Q: The target is a bacterial four-helix bundle protein: MTTFTKFEEIEAWKSAEKIVVKIYAILKLSSASKDWAFRDQIQRAAVSIMCNIAEGFESRSDRTFYDMLRRSKGSCGEVRTLLYISQQVGYINPKDYNEIRTLCITCSSQLSNLMAHLERTREEISSRRKWGSAKN

The starting design is a 69-residue minibinder: PKAYKDLSDAEKRRLFEGIVSMYRSYMESPSDDDEADEEMARSLREFLKDYPGIDAEGIIEAFRELRRQ

Predicted complex (target, then binder):
């Protein structure tokens, strides 16, 4: 069970927000500013991290939340892939590349920790039902 | 062979959609699935042969790094 009252409190969501803001700012000012295809792809991937977390939380279903967190983790990797390409094509300097990459790794780790928590809670609930049924 | 900067918007979209699709497919495979790894590498090399300015081997290694995590 999560202890959050709103998805903005979730650390992974905060990390995802930083990723989105950083990507939008860098692409606006870089040589990528007129590369609409690249901007669309990487910005959609980054926004998906945030939206998947929020959608999963608002579902009020731990199973759905877990599945949406897994999708969000996949989007973190998608962003990292597109960052690597941005470096190959000269759109991002090494400092900004490493900063956003580190944010993606942090976000992915925070997502994994939350997923593990949900899995533990599911197992605990299942065990209580088993014991409760046996006593009744 | 076309340099990345000379690709049209449609060609770039196709390029990114292809790479992302291969990423998603690869990441669905178990981390010890050597056949999936070989298929990913083969597919990326074939897909990117028409885009020599994009380093296929670097992307292959990036995907491997991501699956290891």
């Amino acid at each position: 069970m999560t202890t959050f009252t709103k998805f903005e409190e979730i650390e992974a969501w905060k990390s995802a927000e930083k990723i989105v803001v950083k990507i939008y700012a860098i692409l606006k000012l870089s040589s990528a500013s007129k590369d609409w295809a690249f901007r669309d792809q990487i910005q959609r991937a980054a926004v998906s991290i945030m939206c998947n977390i929020a959608e999963g939380f608002e579902s009020r279903s731990d199973r759905t939340f877990y599945d949406m967190l897994r999708r969000s983790k996949g989007s973190c990797g998608e962003v990292r892939t597109l960052l690597y390409i941005s470096q190959q094509v000269g759109y991002i300097n090494p400092k900004d590349y490493n900063e956003i990459r580190t944010l993606c790794i942090t976000c992915s780790s925070q997502l994994s920790n939350l997923m593990a928590h949900l899995e533990r809670t599911r197992e605990e609930i299942s065990s209580r039902r088993k014991w409760g049924s046996a006593k009744n | 062979p076309k340099a990345y900067k000379d690709l049209s918007d449609a060609e770039k979209r196709r390029l990114f959609e292809g790479i992302v699709s291969m990423y998603r497919s690869y990441m669905e495979s178990p981390s010890d699935d050597d056949e999936a790894d070989e298929e990913m590498a083969r597919s990326l090399r074939e897909f990117l042969k028409d885009y020599p300015g994009i380093d296929a081997e670097g992307i292959i290694e990036a995907f491997r790094e991501l699956r290891r995590q």

How does it sit on the target?

A: All structures and binding effects here are model predictions, so experiments might show something different. The binder's helices 1 and 3 lie against the target's helices, covering a nonpolar patch around target F38, L82 and I85, with salt bridges nearby. This design is the first template, the best design so far, on which each mutant is built.

Q: Binder D9, in helix 1, hydrogen-bonds to the backbone of target A37. True or false: D9->E strengthens binding.

A: False; predicted binding gets weaker. Glutamate rests against A37 without the hydrogen bond, probably because its extra carbon carries the carboxylate out of position.

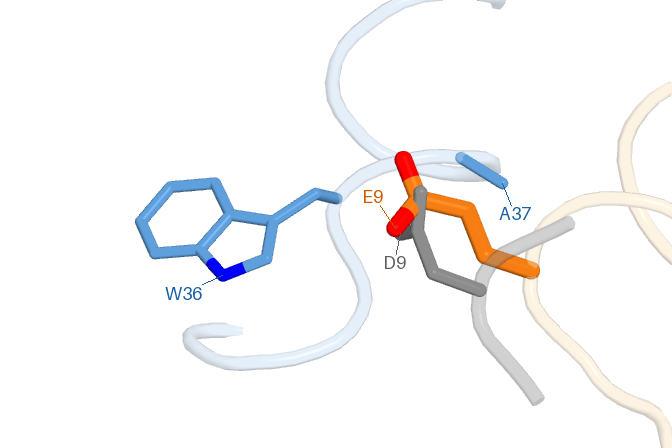
D9->E beside target W36 and A37, with the old side chain gray, the new one orange and target residues blue. Each close-up shows one of several predicted models, with close polar atoms joined by dashes; the text counts only contacts that most of the models share.

Q: Binder E17, in helix 1, only grazes target Q41. Does E17->Q help or hurt?

A: Neither, as modelled. Glutamine stays just as peripheral, so the charge seems to matter little.

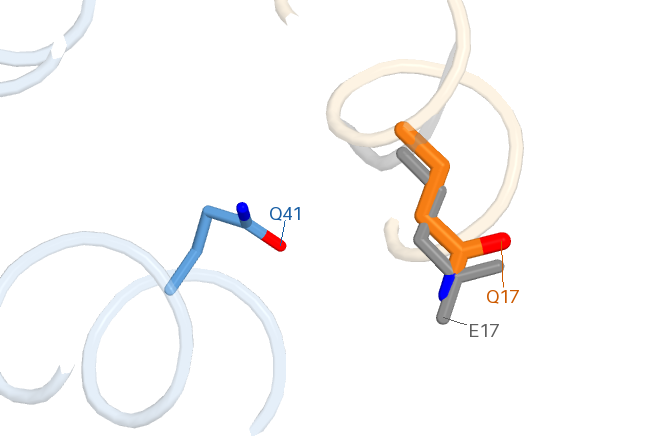
E17->Q beside target Q41.

Q: Binder K12, in helix 1, lies against target D35 and A37, forming a salt bridge with D35. Verdict on K12->E?

A: Strongly detrimental in the prediction. No reliable bound arrangement emerges, so the new contacts are unknown, but placing an acid beside D35 plausibly turns attraction into repulsion.

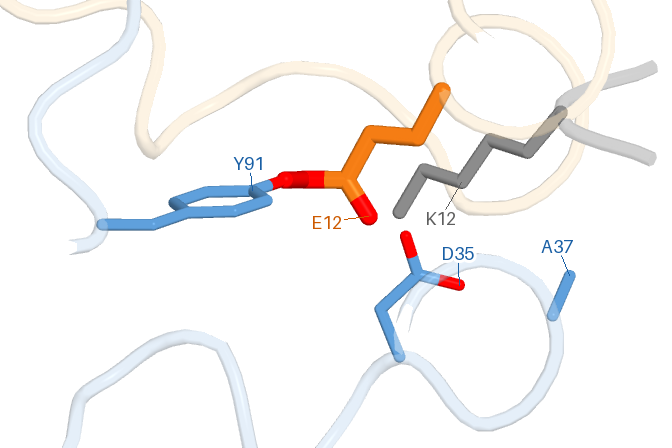
K12->E with target D35, A37 and Y91.

Q: Binder Y4, in the opening loop, hydrogen-bonds to target D35 and touches target V89 and Y91. Does binding get worse or better with Y4->V?

A: Much worse, the predictions suggest. Valine keeps only the V89 contact, and the binder shifts. Despite some new contacts, binder K12 loses its salt bridge and binder D9 its hydrogen bond. Valine probably lacks the reach and hydroxyl to hold this end in place.

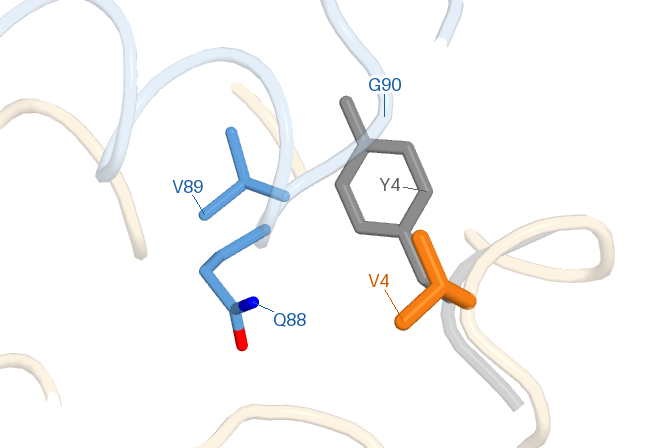
Y4->V with target Q88, V89 and G90, the old binder superimposed on the new pose.

Q: Binder K5, in the same loop, makes no lasting target contact. Is K5->E predicted to strengthen or weaken binding?

A: Neither; predicted binding stays about the same. Glutamate finds no steady partner either, which likely explains why reversing this charge is tolerated.

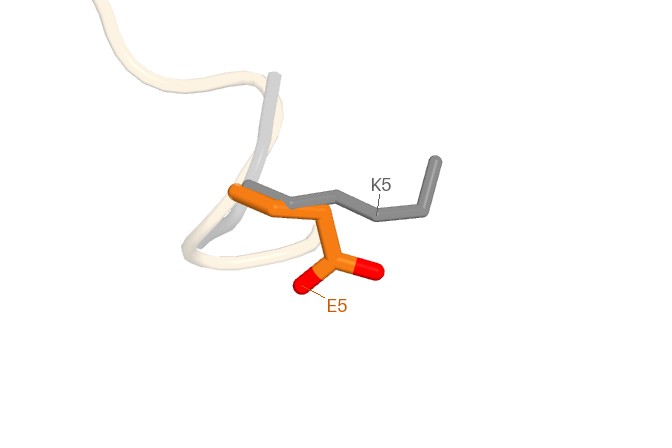
K5->E, with no target residue near enough to draw.

Q: Back to binder K12 and its salt bridge with target D35. Does K12->Q make this a weaker binder?

A: Yes, it is predicted to be far weaker. Glutamine merely brushes target D35 and A37, and binder D9 loses its hydrogen bond. Even a neutral replacement is costly, suggesting that the positive charge itself matters.

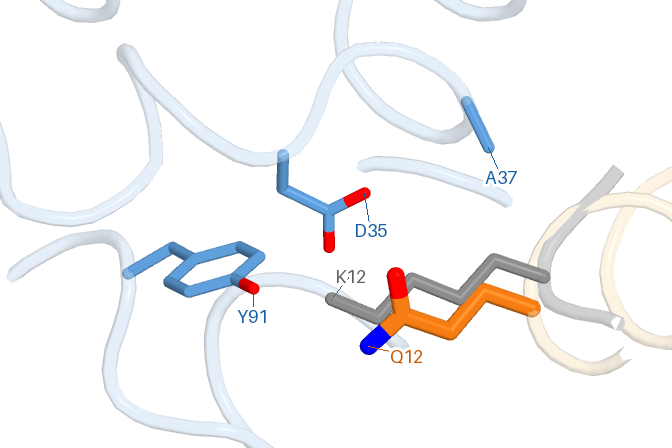
K12->Q with target D35, A37 and Y91.

Q: Y4->D puts an acid in place of the binder tyrosine that meets target D35, V89 and Y91. True or false: this strengthens binding.

A: False; computed binding gets much weaker. Aspartate touches target G90 instead, and the binder shifts, making other contacts with V89 and Y91 but again losing its K12 salt bridge and D9 hydrogen bond. Two chemically different replacements behave alike, pointing to the missing tyrosine as the cause.

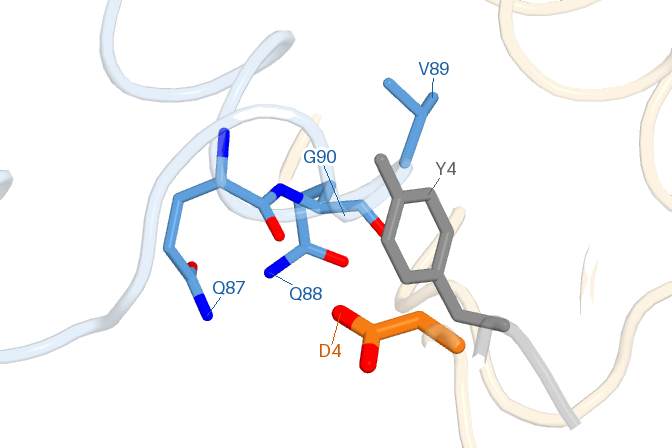
Y4->D with target Q87, Q88, V89 and G90, the old binder superimposed on the new pose.

Q: Binder R13, in helix 1, touches target A37 and pairs with target D40, though it sits near the target's positive R44. Does R13->I help or hurt?

A: It hurts predicted binding. Isoleucine hardly reaches A37, binder D9 loses its hydrogen bond, and binder I59 leaves target I85. The salt bridge to D40 apparently outweighs any repulsion from R44.

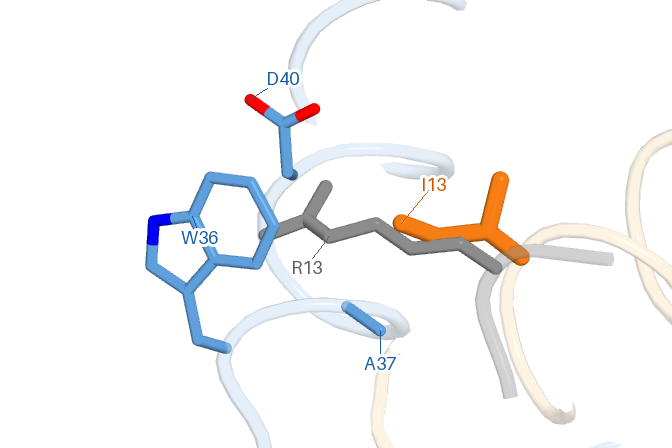
R13->I with target W36, A37 and D40.

Q: Binder F16, in helix 1, nestles among target A37, F38, Q41, L82 and I85. Verdict on F16->Y?

A: Neutral, as modelled. Tyrosine keeps the same neighbours, and its hydroxyl seems to be accommodated without adding anything.

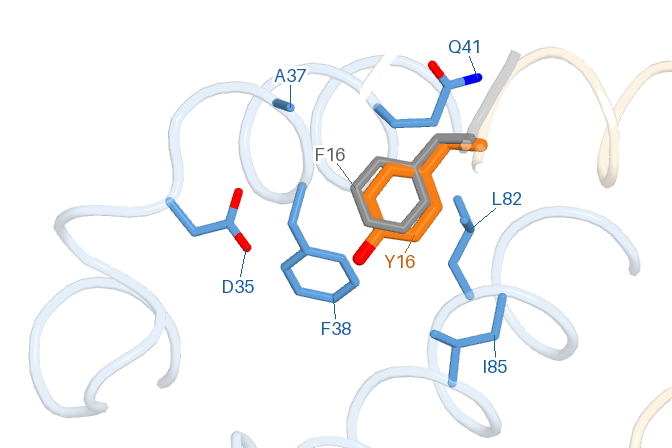
F16->Y with target D35, A37, F38, Q41, L82 and I85.

Q: K12->R replaces the binder lysine that lies against target D35 and A37. Does binding get worse or better?

A: Most likely neither, according to the prediction. Arginine gives up A37 but keeps the contact and salt bridge with D35. Set beside glutamate and glutamine, this supports positive charge as the main requirement.

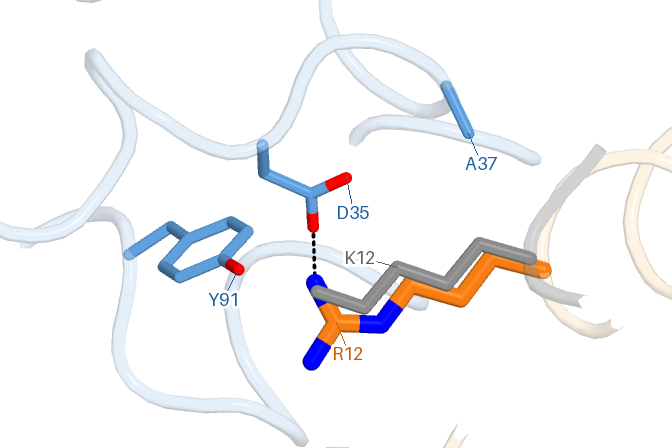
K12->R with target D35, A37 and Y91.

Q: F16->N puts a small amide where the binder's ring meets the target patch around F38 and I85. Is it predicted to strengthen or weaken binding?

A: It is predicted to weaken it greatly. Asparagine hydrogen-bonds to target Q41 and touches target L82, but loses target A37, F38 and I85. Binder Y4 and D9 also lose their hydrogen bonds. The new polar bond probably cannot repay the lost nonpolar packing.

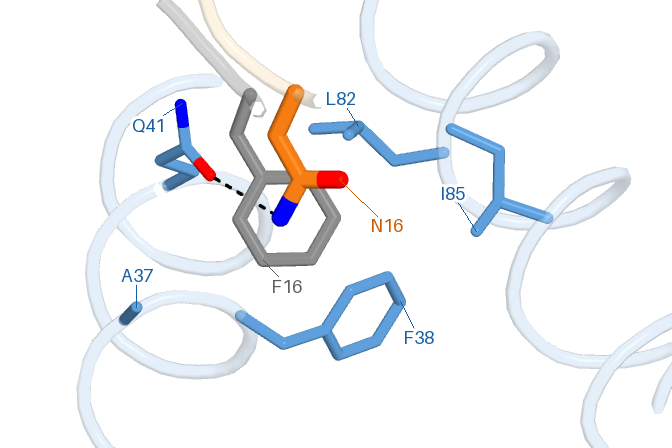
F16->N with target A37, F38, Q41, L82 and I85.

Q: Binder Y23, in helix 1, lies across target G74, G77 and E78, hydrogen-bonding to the G74 backbone. Does Y23->K make this a weaker binder?

A: No, expected binding is essentially unchanged. Lysine still covers G77 and E78, though not G74. Binder R24 loses its salt bridge to E78, while binder Q69 gains a hydrogen bond to the backbone of target I105, so gains and losses may cancel.

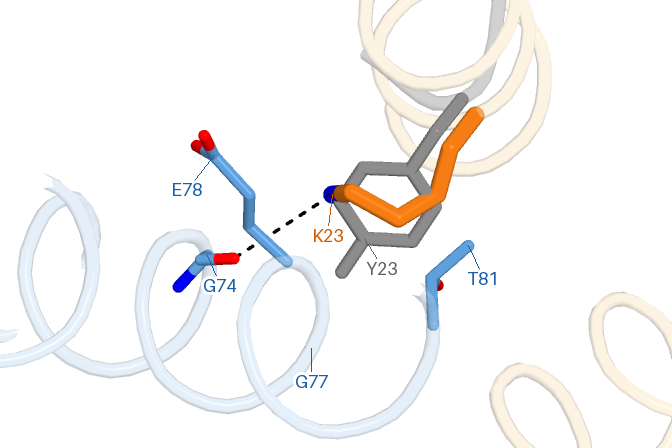
Y23->K with target G74, G77, E78 and T81.

Q: Binder V20, in helix 1, rests against target E78. True or false: V20->Y strengthens binding.

A: False; modelled binding gets far weaker. Tyrosine still touches E78, but binder Y23 loses its packing there, binder R24 its salt bridge, and binder D9 its hydrogen bond to target A37. The ring is probably too bulky for this spot.

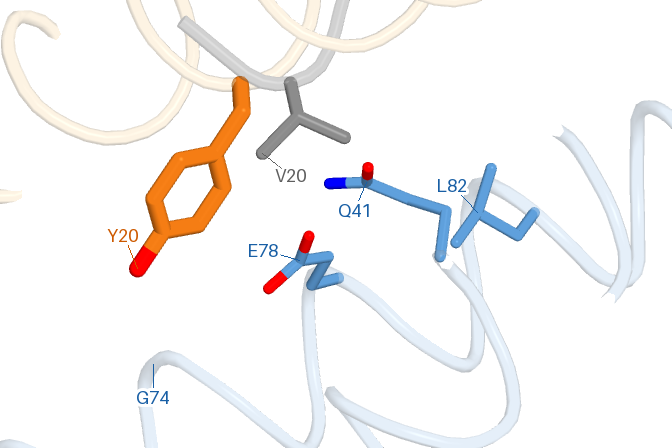
V20->Y with target Q41, G74, E78 and L82.

Q: F16->L swaps in a branched side chain for the binder ring touching target A37, F38, Q41, L82 and I85. Does it help or hurt?

A: It helps predicted binding, and this mutant becomes the template. Leucine keeps A37, F38 and I85, while binder V20 now reaches L82. Being nonpolar, unlike asparagine, yet smaller than either ring, leucine may let the helix settle more snugly.

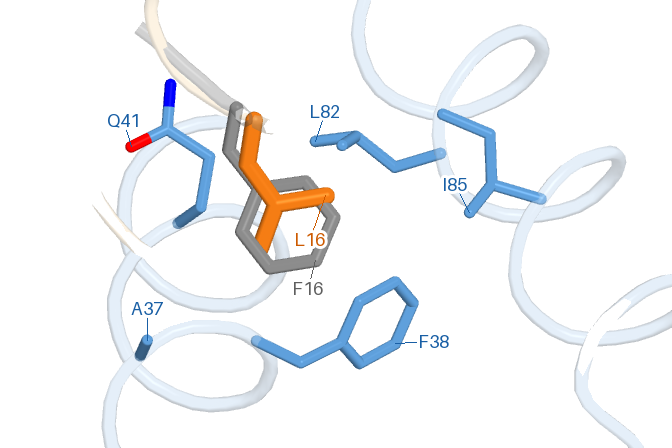
F16->L with target A37, F38, Q41, L82 and I85.

Q: In that template, binder A62, in helix 3, has no persistent contact with the target. Verdict on A62->L?

A: Beneficial in the prediction, so the change joins F16->L in the template. Leucine reaches target R80, T81 and Y84, and binder D55 gains a hydrogen bond to Y84. The longer side chain likely fills space that alanine leaves empty.

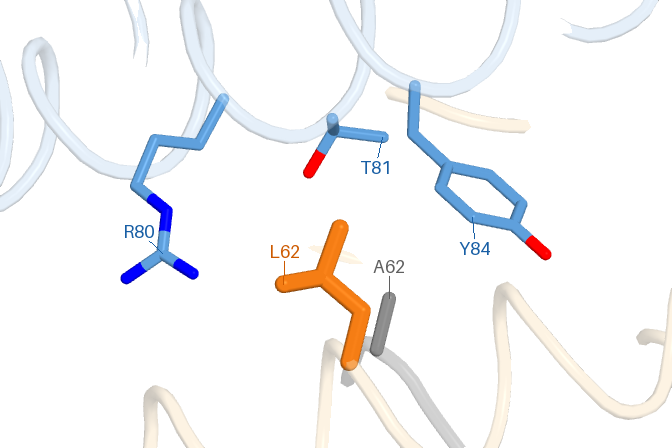
A62->L with target R80, T81 and Y84.

Q: Binder L66, in helix 3, sits against target G77 and R80. Does binding get worse or better with L66->M?

A: Most likely neither, as computed, so the template keeps leucine. Methionine makes the same contacts and seems an equivalent nonpolar filler. Elsewhere, binder L16 gains target L82, while binder I59 and L62 lose target I85 and T81, respectively.

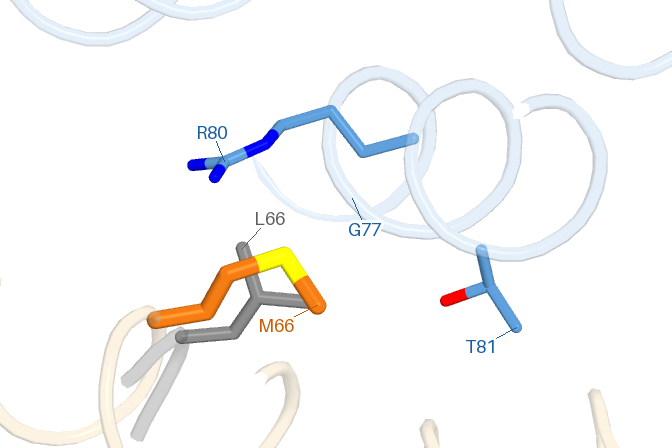
L66->M with target G77, R80 and T81.

Q: Which design is best overall?

A: The one carrying F16->L/A62->L, which has a confidently modelled interface and is predicted to bind far better than the start. Its sequence is: PKAYKDLSDAEKRRLLEGIVSMYRSYMESPSDDDEADEEMARSLREFLKDYPGIDAEGIIELFRELRRQ

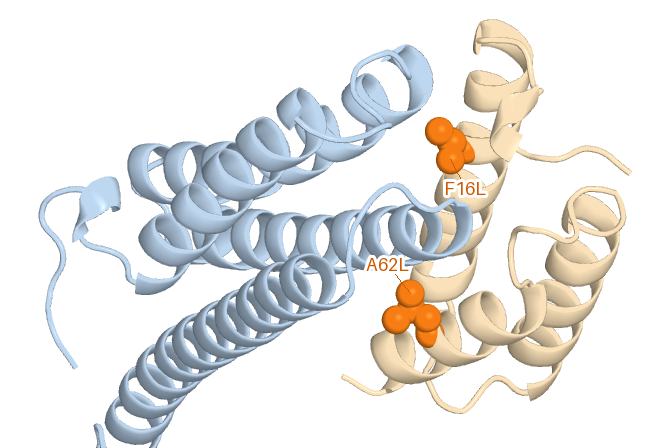
The whole final complex, with the target pale blue, the binder pale orange and the F16->L/A62->L side chains as orange spheres.

Q: What does this target want from a binder?

A: The predictions favor a closely fitted nonpolar centre: leucine at binder position 16 against target A37, F38 and I85, a compact residue such as valine at binder position 20, and leucine at binder position 62 reaching target R80, T81 and Y84. Around it, they favor binder Y4 hydrogen-bonding to target D35, lysine or arginine at binder position 12 pairing with that same acid, and binder R13 pairing with target D40. Aspartate is preferred to glutamate at binder position 9, although its hydrogen bond is absent from the final model.

Binder positions 5, 17, 23 and 66 each tolerate the one replacement tried. In the binder, the predictions argue against small residues at 4, loss of positive charge at 12 or 13, a small polar side chain at 16 and a bulky ring at 20.